Mutating a minibinder against a NifB/NifX family protein

The target is a NifB/NifX family molybdenum-iron cluster-binding protein from Euryarchaeota.

Target sequence: MKLAVTFSDGEVFGHFGKTEEFKIYEINDGKIMSSTVKDTGGRGHGDIVNFLKEENIDVLICGGLGNGAKNLIEANGIRLYSGITGSADKVAEEFAAGRLSRCTDANCKEHDDGHDCSCGCH

Starting minibinder sequence: SQAAIVARRRRIARKAVERALPQLSDENRRFLLYNFRNATFETEQEFEDFMLVIDFLLKEDEARRAAAANQ

Predicted starting complex, target first:
């Protein structure tokens, strides 16, 4: 399974449409097997989703994003965790361990301290 | 004011939608209209991400048309 995290300087990047890098993790049986940082090559907004598809991403972790981007990502078969902040590596480890709560509502906001996202995802 | 900013974002997005719709497949047109109807435009990020959707859908249908033209 491949996980992508919007990435800047070790942290989850807070603006999906402006992300210039992703940290991509390969995860098997709840363990991170490898990771790499890739830039998007300065692509425009529409090309970010194509980048994720070309990299065969199964799951995306990001900070904030608008409902349009959320709907587009999910329509392309990518599972989404939004409203996430903090260290990219720690968040990826929490996800791999099954401790990261899913949030699919783009208006859902979390505390900075990494508490689970509680939102009405319908 | 915030209300003026939101209204300007909605006007820009509406014009972009109107320009895009004739170029889109029925499926992508419906997806775009659904997203436009539900967009709030309260933040710059929501606006920018909405414009991202338009760009993606136009490129997707352009690629589909180009592939079909080669058959």
């Amino acid at each position: 399974m491949k996980l992508a995290v919007t990435f800047s300087d070790g942290e989850v990047f807070g603006h999906f449409g402006k992300t210039e890098e992703f940290k991509i993790y390969e995860i098997n049986d709840g363990k991170i097997m490898s990771s790499t940082v890739k830039d998007t090559g300065g692509r425009g907004h529409g090309d970010i989703v194509n980048f994720l598809k070309e990299e065969n991403i199964d799951v995306l972790i990001c900070g904030g994003l608008g409902n349009g981007a959320k709907n587009l990502i999910e329509a392309n078969g990518i599972r989404l965790y939004s409203g996430i902040t903090g260290s990219a590596d720690k968040v990826a480890e929490e996800f791999a361990a099954g401790r990261l709560s899913r949030c699919t509502d783009a208006n859902c906001k979390e505390h900075d301290d990494g508490h689970d996202c509680s939102c009405g995802c319908h | 004011s915030q209300a003026a900013i939101v209204a300007r974002r909605r006007r820009i997005a509406r014009k972009a939608v109107e320009r895009a719709l004739p170029q889109l497949s029925d499926e992508n047109r419906r997806f775009l209209l659904y997203n436009f109807r539900n967009a709030t435009f309260e933040t710059e990020q929501e606006f920018e991400d909405f414009m991202l959707v338009i760009d993606f859908l136009l490129k997707e249908d352009e690629a589909r048309r180009a592939a079909a033209a080669n058959q």

Every structure and every effect of a mutation described here comes from a computational prediction, and none is measured.

The first mutant puts isoleucine in place of the binder's Phe31 and tryptophan in place of its Glu48. Phe31 rests against the target's Asn71 and Leu72, while Glu48 makes a hydrogen bond to target His15 and a salt bridge with target Lys18. The pair is predicted to be deleterious, so the starting design stays. The mutant cannot be placed reliably on the target, but losing an aromatic ring at one site or a charge pair at the other could be the cause.

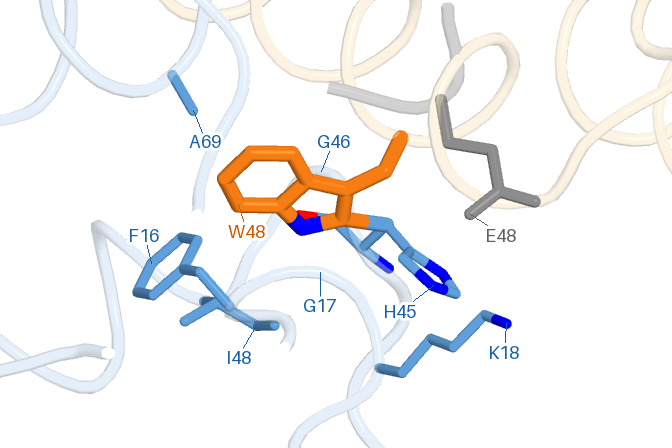
Tryptophan in place of Glu48 near target Phe16, Lys18 and His45, with the old side chain in gray, the new one in orange and target residues in blue. Throughout, dashed lines are the polar contacts of just the one model drawn; only those that persist from model to model count as bonds in the text.

Next come leucine in place of Gln45 and glutamate in place of Lys59, both on the binder's third helix. Gln45 touches target His15, Gly64 and Leu65, with a hydrogen bond to the Gly64 backbone, and Lys59 forms a salt bridge with target Asp47. Computed binding goes down. The new contacts are uncertain, though glutamate would plausibly repel the aspartate that lysine attracts.

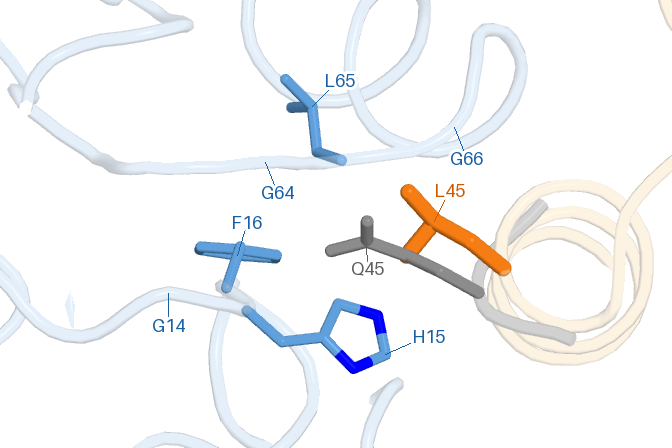
Leucine in place of Gln45, near target His15, Gly64 and Leu65.

The third mutant has histidine in place of Asn35, serine in place of Gln45 and histidine in place of Glu48. The original residues hydrogen bond to target Asn71, Gly64 and His15, respectively. Predicted affinity falls. With no dependable structure for this complex, the loss cannot be traced to any one bond.

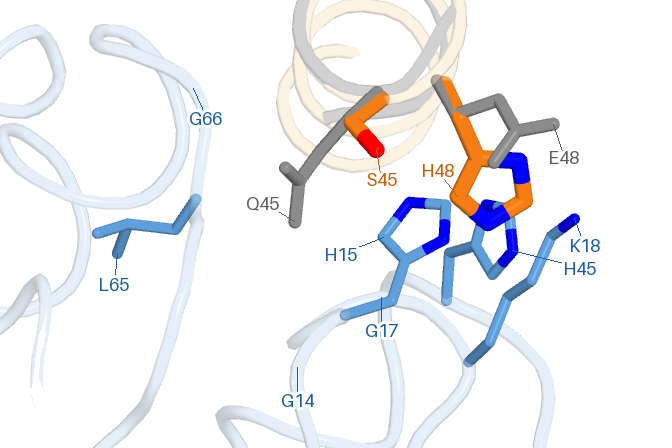
Serine in place of Gln45 and histidine in place of Glu48, overlaid on the earlier design's pose near target His15 and Lys18.

Another mutant combines aspartate in place of Glu48, asparagine in place of Asp49 and lysine in place of Leu52. On the target, Glu48 pairs with Lys18, Asp49 hydrogen bonds to the Gly66 backbone, and Leu52 lies against Phe16, His45 and Gly46. The combination is predicted to be damaging. How it sits is unclear, but a charged lysine may be a poor match for the surface that leucine covers.

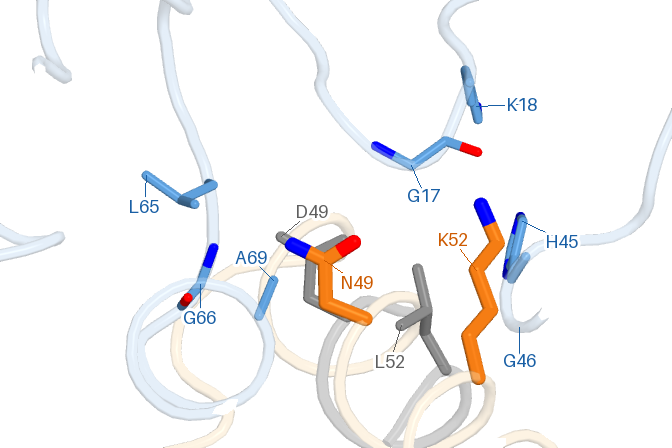
Asparagine in place of Asp49 and lysine in place of Leu52, overlaid on the earlier design's pose near target His45, Gly46 and Gly66.

Still working from the starting design, the next mutant has aspartate in place of Ala39 and threonine in place of Gln45. Ala39 is a loop residue with no consistent target contact, while Gln45 reaches the backbone of target Gly64. Predicted affinity rises sharply, and this becomes the best design so far. Thr45 hydrogen bonds to target His15 and stays against target Leu65, and Asp39 just grazes target Gly68. The binder's Glu48 gives up its own bond to that histidine, and its Leu52 loses touch with target Phe16. A compact, branched side chain may suit position 45, though Asp39 could share the credit.

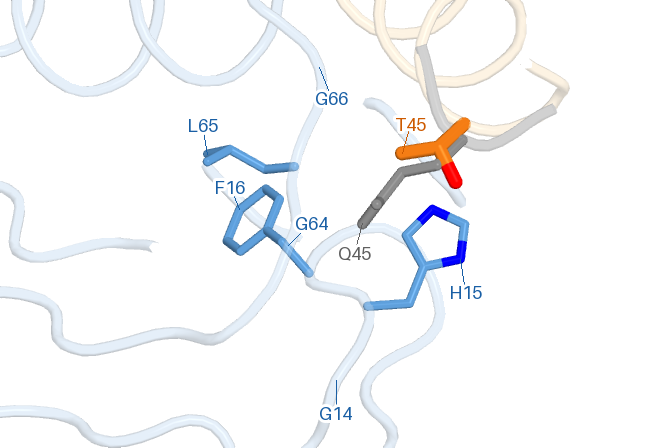
Threonine in place of Gln45, near target His15, Gly64 and Leu65.

Onto this new background go lysine in place of Arg11, which has no regular partner on the target, and valine in place of Asn35, which hydrogen bonds to target Asn71. The result is predicted to be deleterious. Lys11 finds no partner either, and Val35 only brushes target Gly68 and Asn71. Valine's side chain cannot hydrogen bond, which likely explains the cost.

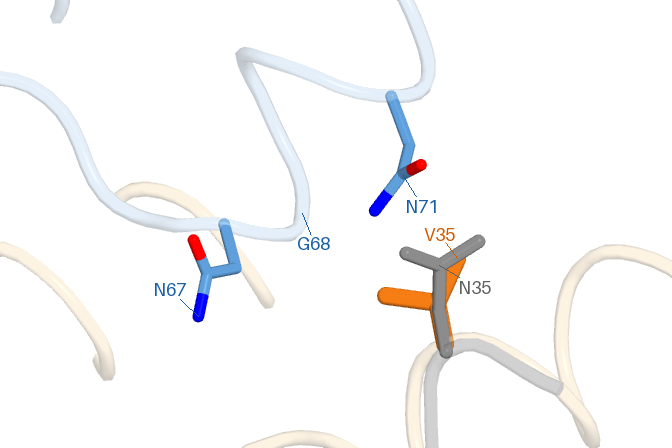
Valine in place of Asn35, near target Gly68 and Asn71.

The following mutant has leucine in place of Asn35 and tyrosine in place of Phe56. Asn35 bonds to target Asn71, and Phe56 lies across target Val49, Asn50, Leu72 and Asn76. Computed binding drops. Leu35 rests on target Gly68 and Asn71, and Tyr56 gains a hydrogen bond to target Lys53, while Thr45 loses its bond to target His15. The new contacts apparently do not repay the lost ones.

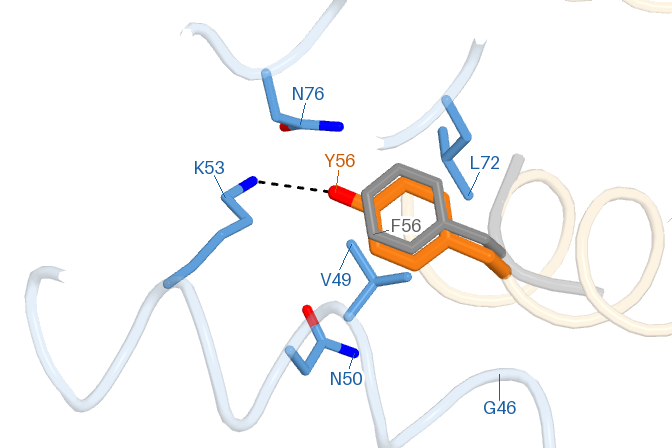
Tyrosine in place of Phe56, near target Val49, Lys53 and Leu72.

Glutamine in place of Tyr34 and lysine in place of Glu60 change the edge of the interface. Tyr34 lightly touches target Asn71, and Glu60 just reaches target Lys53 and Asn76. Together they are predicted to be severely damaging. Neither new residue keeps a consistent contact, and the loss of such faint contacts hardly explains so large an effect. Lys60 may be repelled by target Lys53, or the tyrosine may help support the binder's fold.

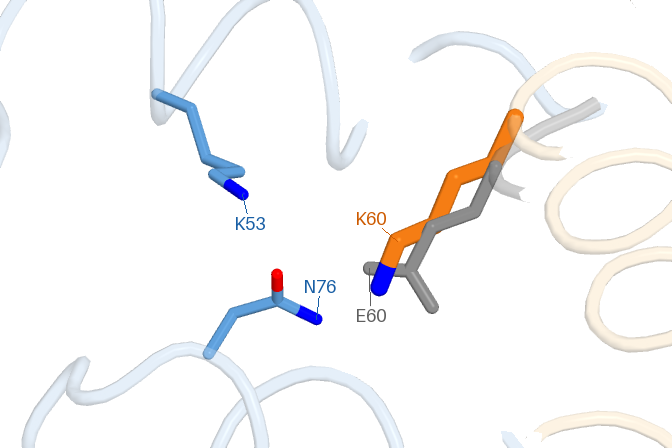
Lysine in place of Glu60, near target Lys53 and Asn76.

The next pair is lysine in place of Glu27 and isoleucine in place of Thr45. Glu27 makes no lasting target contact, while Thr45 bonds to target His15 and touches target Leu65. This is predicted to be beneficial, and both mutations join the best design so far. Ile45 sits against the same two residues without the hydrogen bond, Lys27 stays off the interface, and Phe31 loses a contact with target Ala75. Isoleucine and threonine both branch at the first side-chain carbon, so shape may matter more here than polarity, although an effect of Lys27 cannot be excluded.

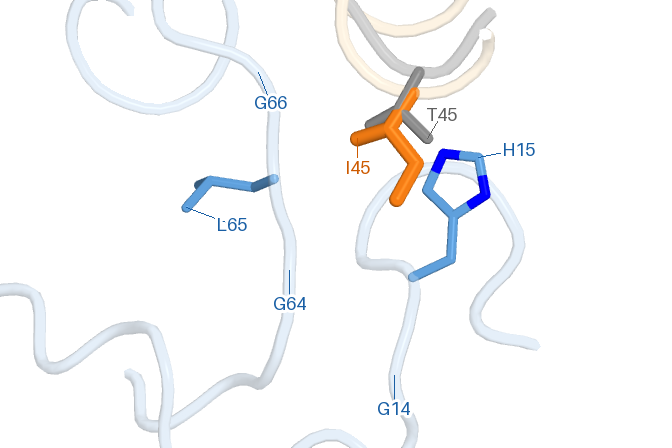
Isoleucine in place of Thr45, near target His15 and Leu65.

Then come glutamine in place of Glu18, phenylalanine in place of Met51 and leucine in place of Lys59. Of the old residues, only Lys59 consistently meets the target, through its salt bridge with Asp47. Computed binding goes up, and all three are carried forward. Leu59 leans on target Asp47, while Gln18 and Phe51 remain outside the interface. The binder's Phe31 regains target Ala75, and its Glu46 loses a bond to the backbone of target Asn67. The salt bridge seems dispensable, perhaps because water competes for exposed charges, but the gain could also arise within the binder.

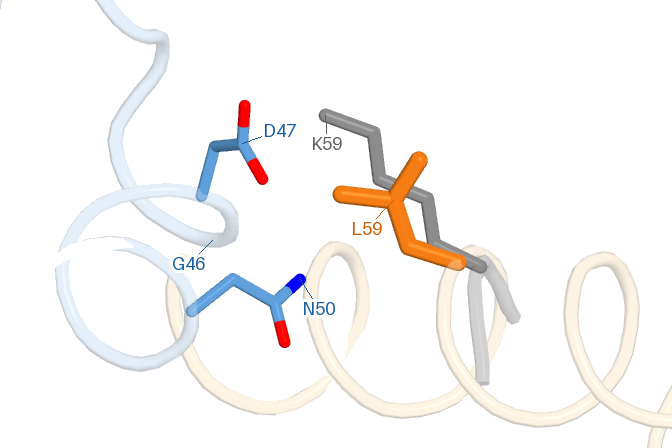
Leucine in place of Lys59, near target Gly46, Asp47 and Asn50.

Glutamine in place of Glu48 and leucine in place of Asp49 alter neighboring acidic residues. Glu48 pairs with target Lys18, and Asp49 now hydrogen bonds to both His15 and the Gly66 backbone of the target. Predicted affinity falls steeply, and no reliable binding arrangement emerges. Glutamine lacks the charge and leucine the hydrogen-bonding atoms, so the pair probably removes a polar anchor.

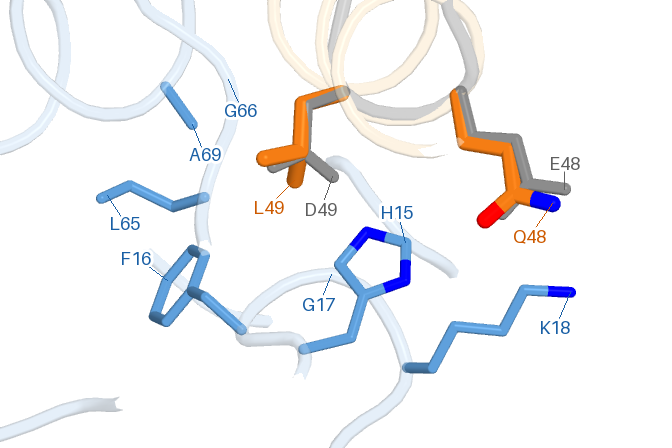
Glutamine in place of Glu48 and leucine in place of Asp49, overlaid on the earlier design's pose near target His15, Lys18 and Gly66.

The next mutant carries valine in place of Asn35, the partner of target Asn71, and glutamine in place of Ile45, which covers target His15 and Leu65. It is predicted to be deleterious. Val35 makes only glancing contacts. Gln45 recovers its bond to target Gly64, but Asp49 loses its bond to target His15 and Leu59 leaves target Asp47. Either mutation could be responsible.

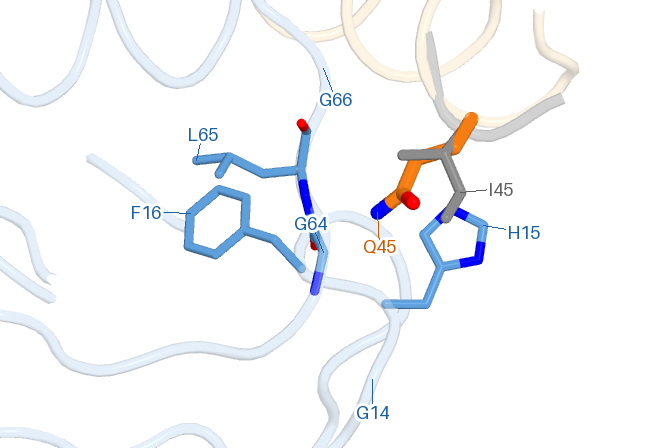
Glutamine in place of Ile45, near target His15, Gly64 and Leu65.

Isoleucine in place of Asn35 comes with proline in place of Leu52. Asn35 bonds to target Asn71, and Leu52 sits against target Phe16, His45 and Gly46. Computed binding goes down by a wide margin. Ile35 touches target Gly68 and Asn71 without a hydrogen bond, and Pro52 reaches only target His45. Proline also lacks the backbone hydrogen that a helix relies on, so it may distort the binder's main contact helix.

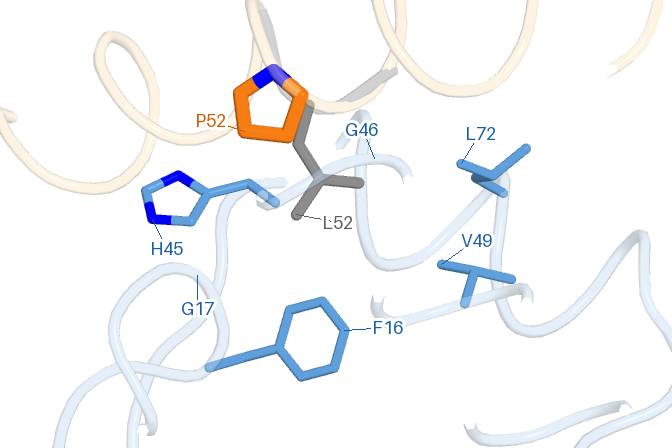
Proline in place of Leu52, near target Phe16, His45 and Gly46.

Another pair puts leucine in place of Phe31 and serine in place of Val53. Phe31 contacts target Asn71, Leu72 and Ala75, and Val53 contacts target Gly68 and Leu72. The mutant is predicted to be strongly deleterious. Its position on the target is uncertain, but both mutations would be expected to thin the hydrophobic cover around target Leu72.

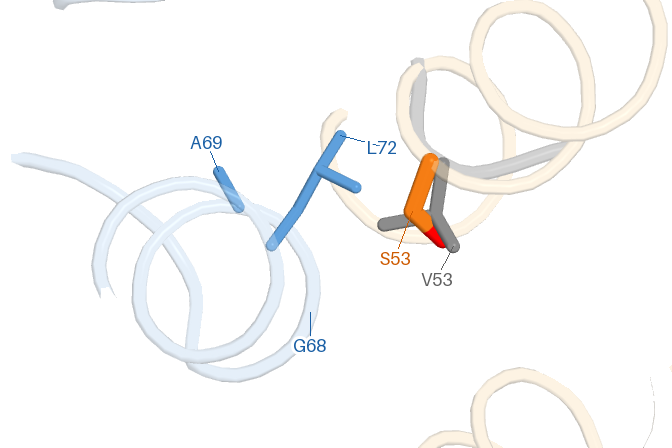
Serine in place of Val53, near target Gly68, Ala69 and Leu72.

A triple mutant follows, with isoleucine in place of Phe31, aspartate in place of Tyr34 and serine in place of Asp55. Phe31 lies along the target helix from Asn71 to Ala75, Tyr34 skims target Asn71, and Asp55 skims target His45 and Gly46. There is a large fall in predicted affinity. Ile31 and Asp34 make no lasting contact, Ser55 just reaches target Gly46, and Asn35 loses its bond to target Asn71. The binder's second helix seems to lose its grip without its aromatic residues.

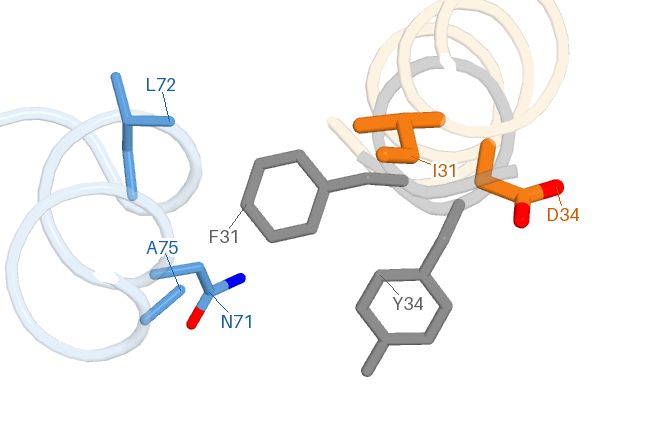
Isoleucine in place of Phe31 and aspartate in place of Tyr34, near target Asn71, Leu72 and Ala75.

Next are threonine in place of Asn35, which bonds to target Asn71, and histidine in place of Asp55, which brushes target His45 and Gly46. These are predicted to be damaging. Thr35 only grazes target Gly68, and His55 target Gly46. Elsewhere, Phe31 slips off target Ala75 and Val53 off target Leu72. Threonine is polar, but it may be too short to make asparagine's bond.

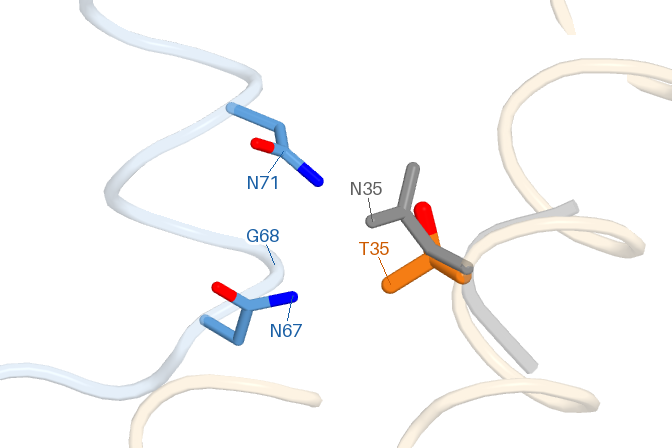
Threonine in place of Asn35, near target Gly68 and Asn71.

Glutamine in place of Tyr34 is now paired with leucine in place of Phe56. Tyr34 has its light contact with target Asn71, while Phe56 spans target Gly46, Val49, Asn50 and Leu72. Computed binding drops sharply, and the modelled complex is too uncertain to read contacts from. Leucine may be too small for this broad patch, but every mutant lacking Tyr34 has a large predicted loss, so either site may be the cause.

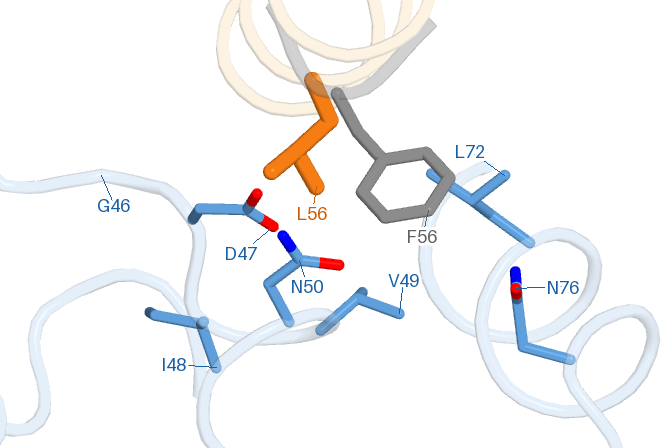
Leucine in place of Phe56, near target Val49, Asn50 and Leu72.

Another mutant has leucine in place of Phe31, leucine in place of Asp49 and tyrosine in place of Phe56. Both phenylalanines touch target Leu72, and Asp49 bonds to target His15 and Gly66. The set is predicted to be highly damaging, and it yields no trustworthy placement. Losing the aspartate's hydrogen bonds is one plausible reason, although none of these mutations is tested alone.

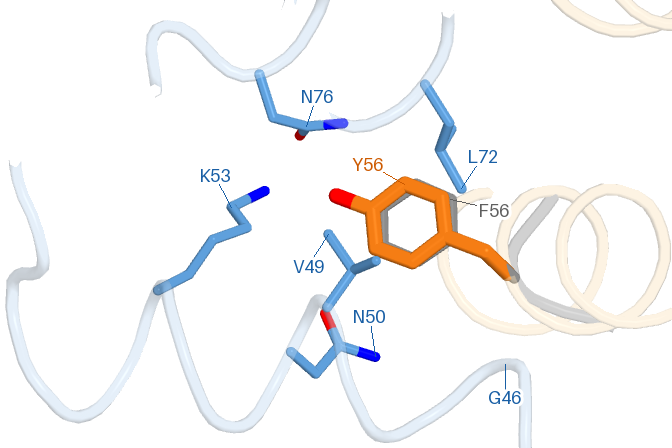
Tyrosine in place of Phe56, overlaid on the earlier design's pose near target Val49, Lys53 and Leu72.

Serine in place of Ile45 and glutamate in place of Leu59 sit at opposite ends of the third helix's contact face. Ile45 rests on target His15 and Leu65, and Leu59 on target Asp47. Predicted affinity falls a long way. Ser45 hydrogen bonds to target His15 but no longer reaches Leu65, and Glu59 brings a negative charge close to target Asp47. Asp49 also loses its bond to target His15, and Phe56 its contact with target Gly46. Lost packing and charge repulsion probably both contribute.

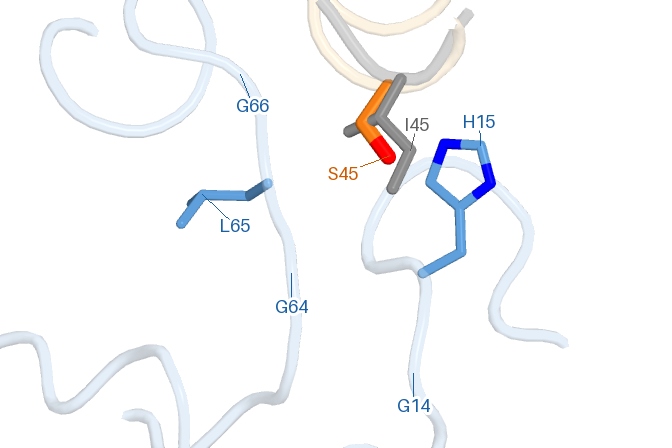
Serine in place of Ile45, near target His15 and Leu65.

The best design overall carries Gln18, Lys27, Asp39, Ile45, Phe51 and Leu59. It is predicted to bind far better than the starting design, and its interface is modelled with confidence.

Final sequence: SQAAIVARRRRIARKAVQRALPQLSDKNRRFLLYNFRNDTFETEIEFEDFFLVIDFLLLEDEARRAAAANQ

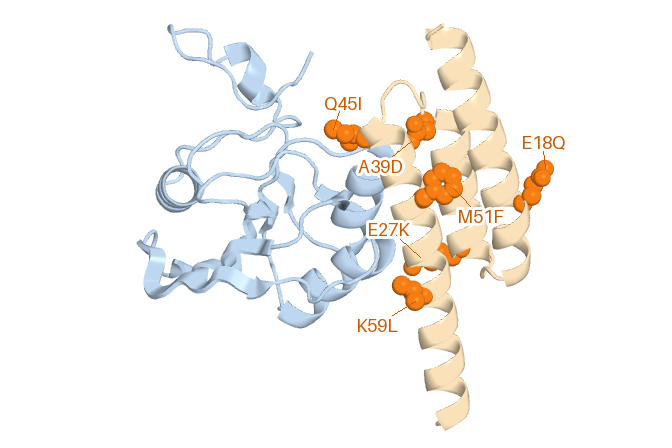
The whole final complex, with the target in pale blue, the binder in pale orange and side chains that differ from the start as orange spheres.

The predictions favor a binder whose third helix presents a hydrophobic stripe beside an acidic anchor. Leu52 covers target Phe16, His45 and Gly46, while Val53 and Phe56 gather around target Leu72, joined by Phe31 from the second helix. Glu48 pairs with target Lys18, and Asp49 hydrogen bonds to target His15 and the Gly66 backbone. Position 45 does best with a side chain branched near the backbone, especially isoleucine, against target His15 and Leu65. Position 35 favors asparagine for its bond to target Asn71, position 59 accepts leucine or lysine beside target Asp47, and Tyr34 appears worth keeping despite its faint contact.

Because the mutations come in groups, these preferences for single positions are inferences. With that caution, the predictions argue against glutamate facing target Asp47, lysine at binder position 60 near target Lys53, and removing the acidic pair at 48 and 49. They also disfavor shrinking the aromatic residues at 31, 34 and 56, and putting a polar residue, a charge or a proline into the hydrophobic stripe.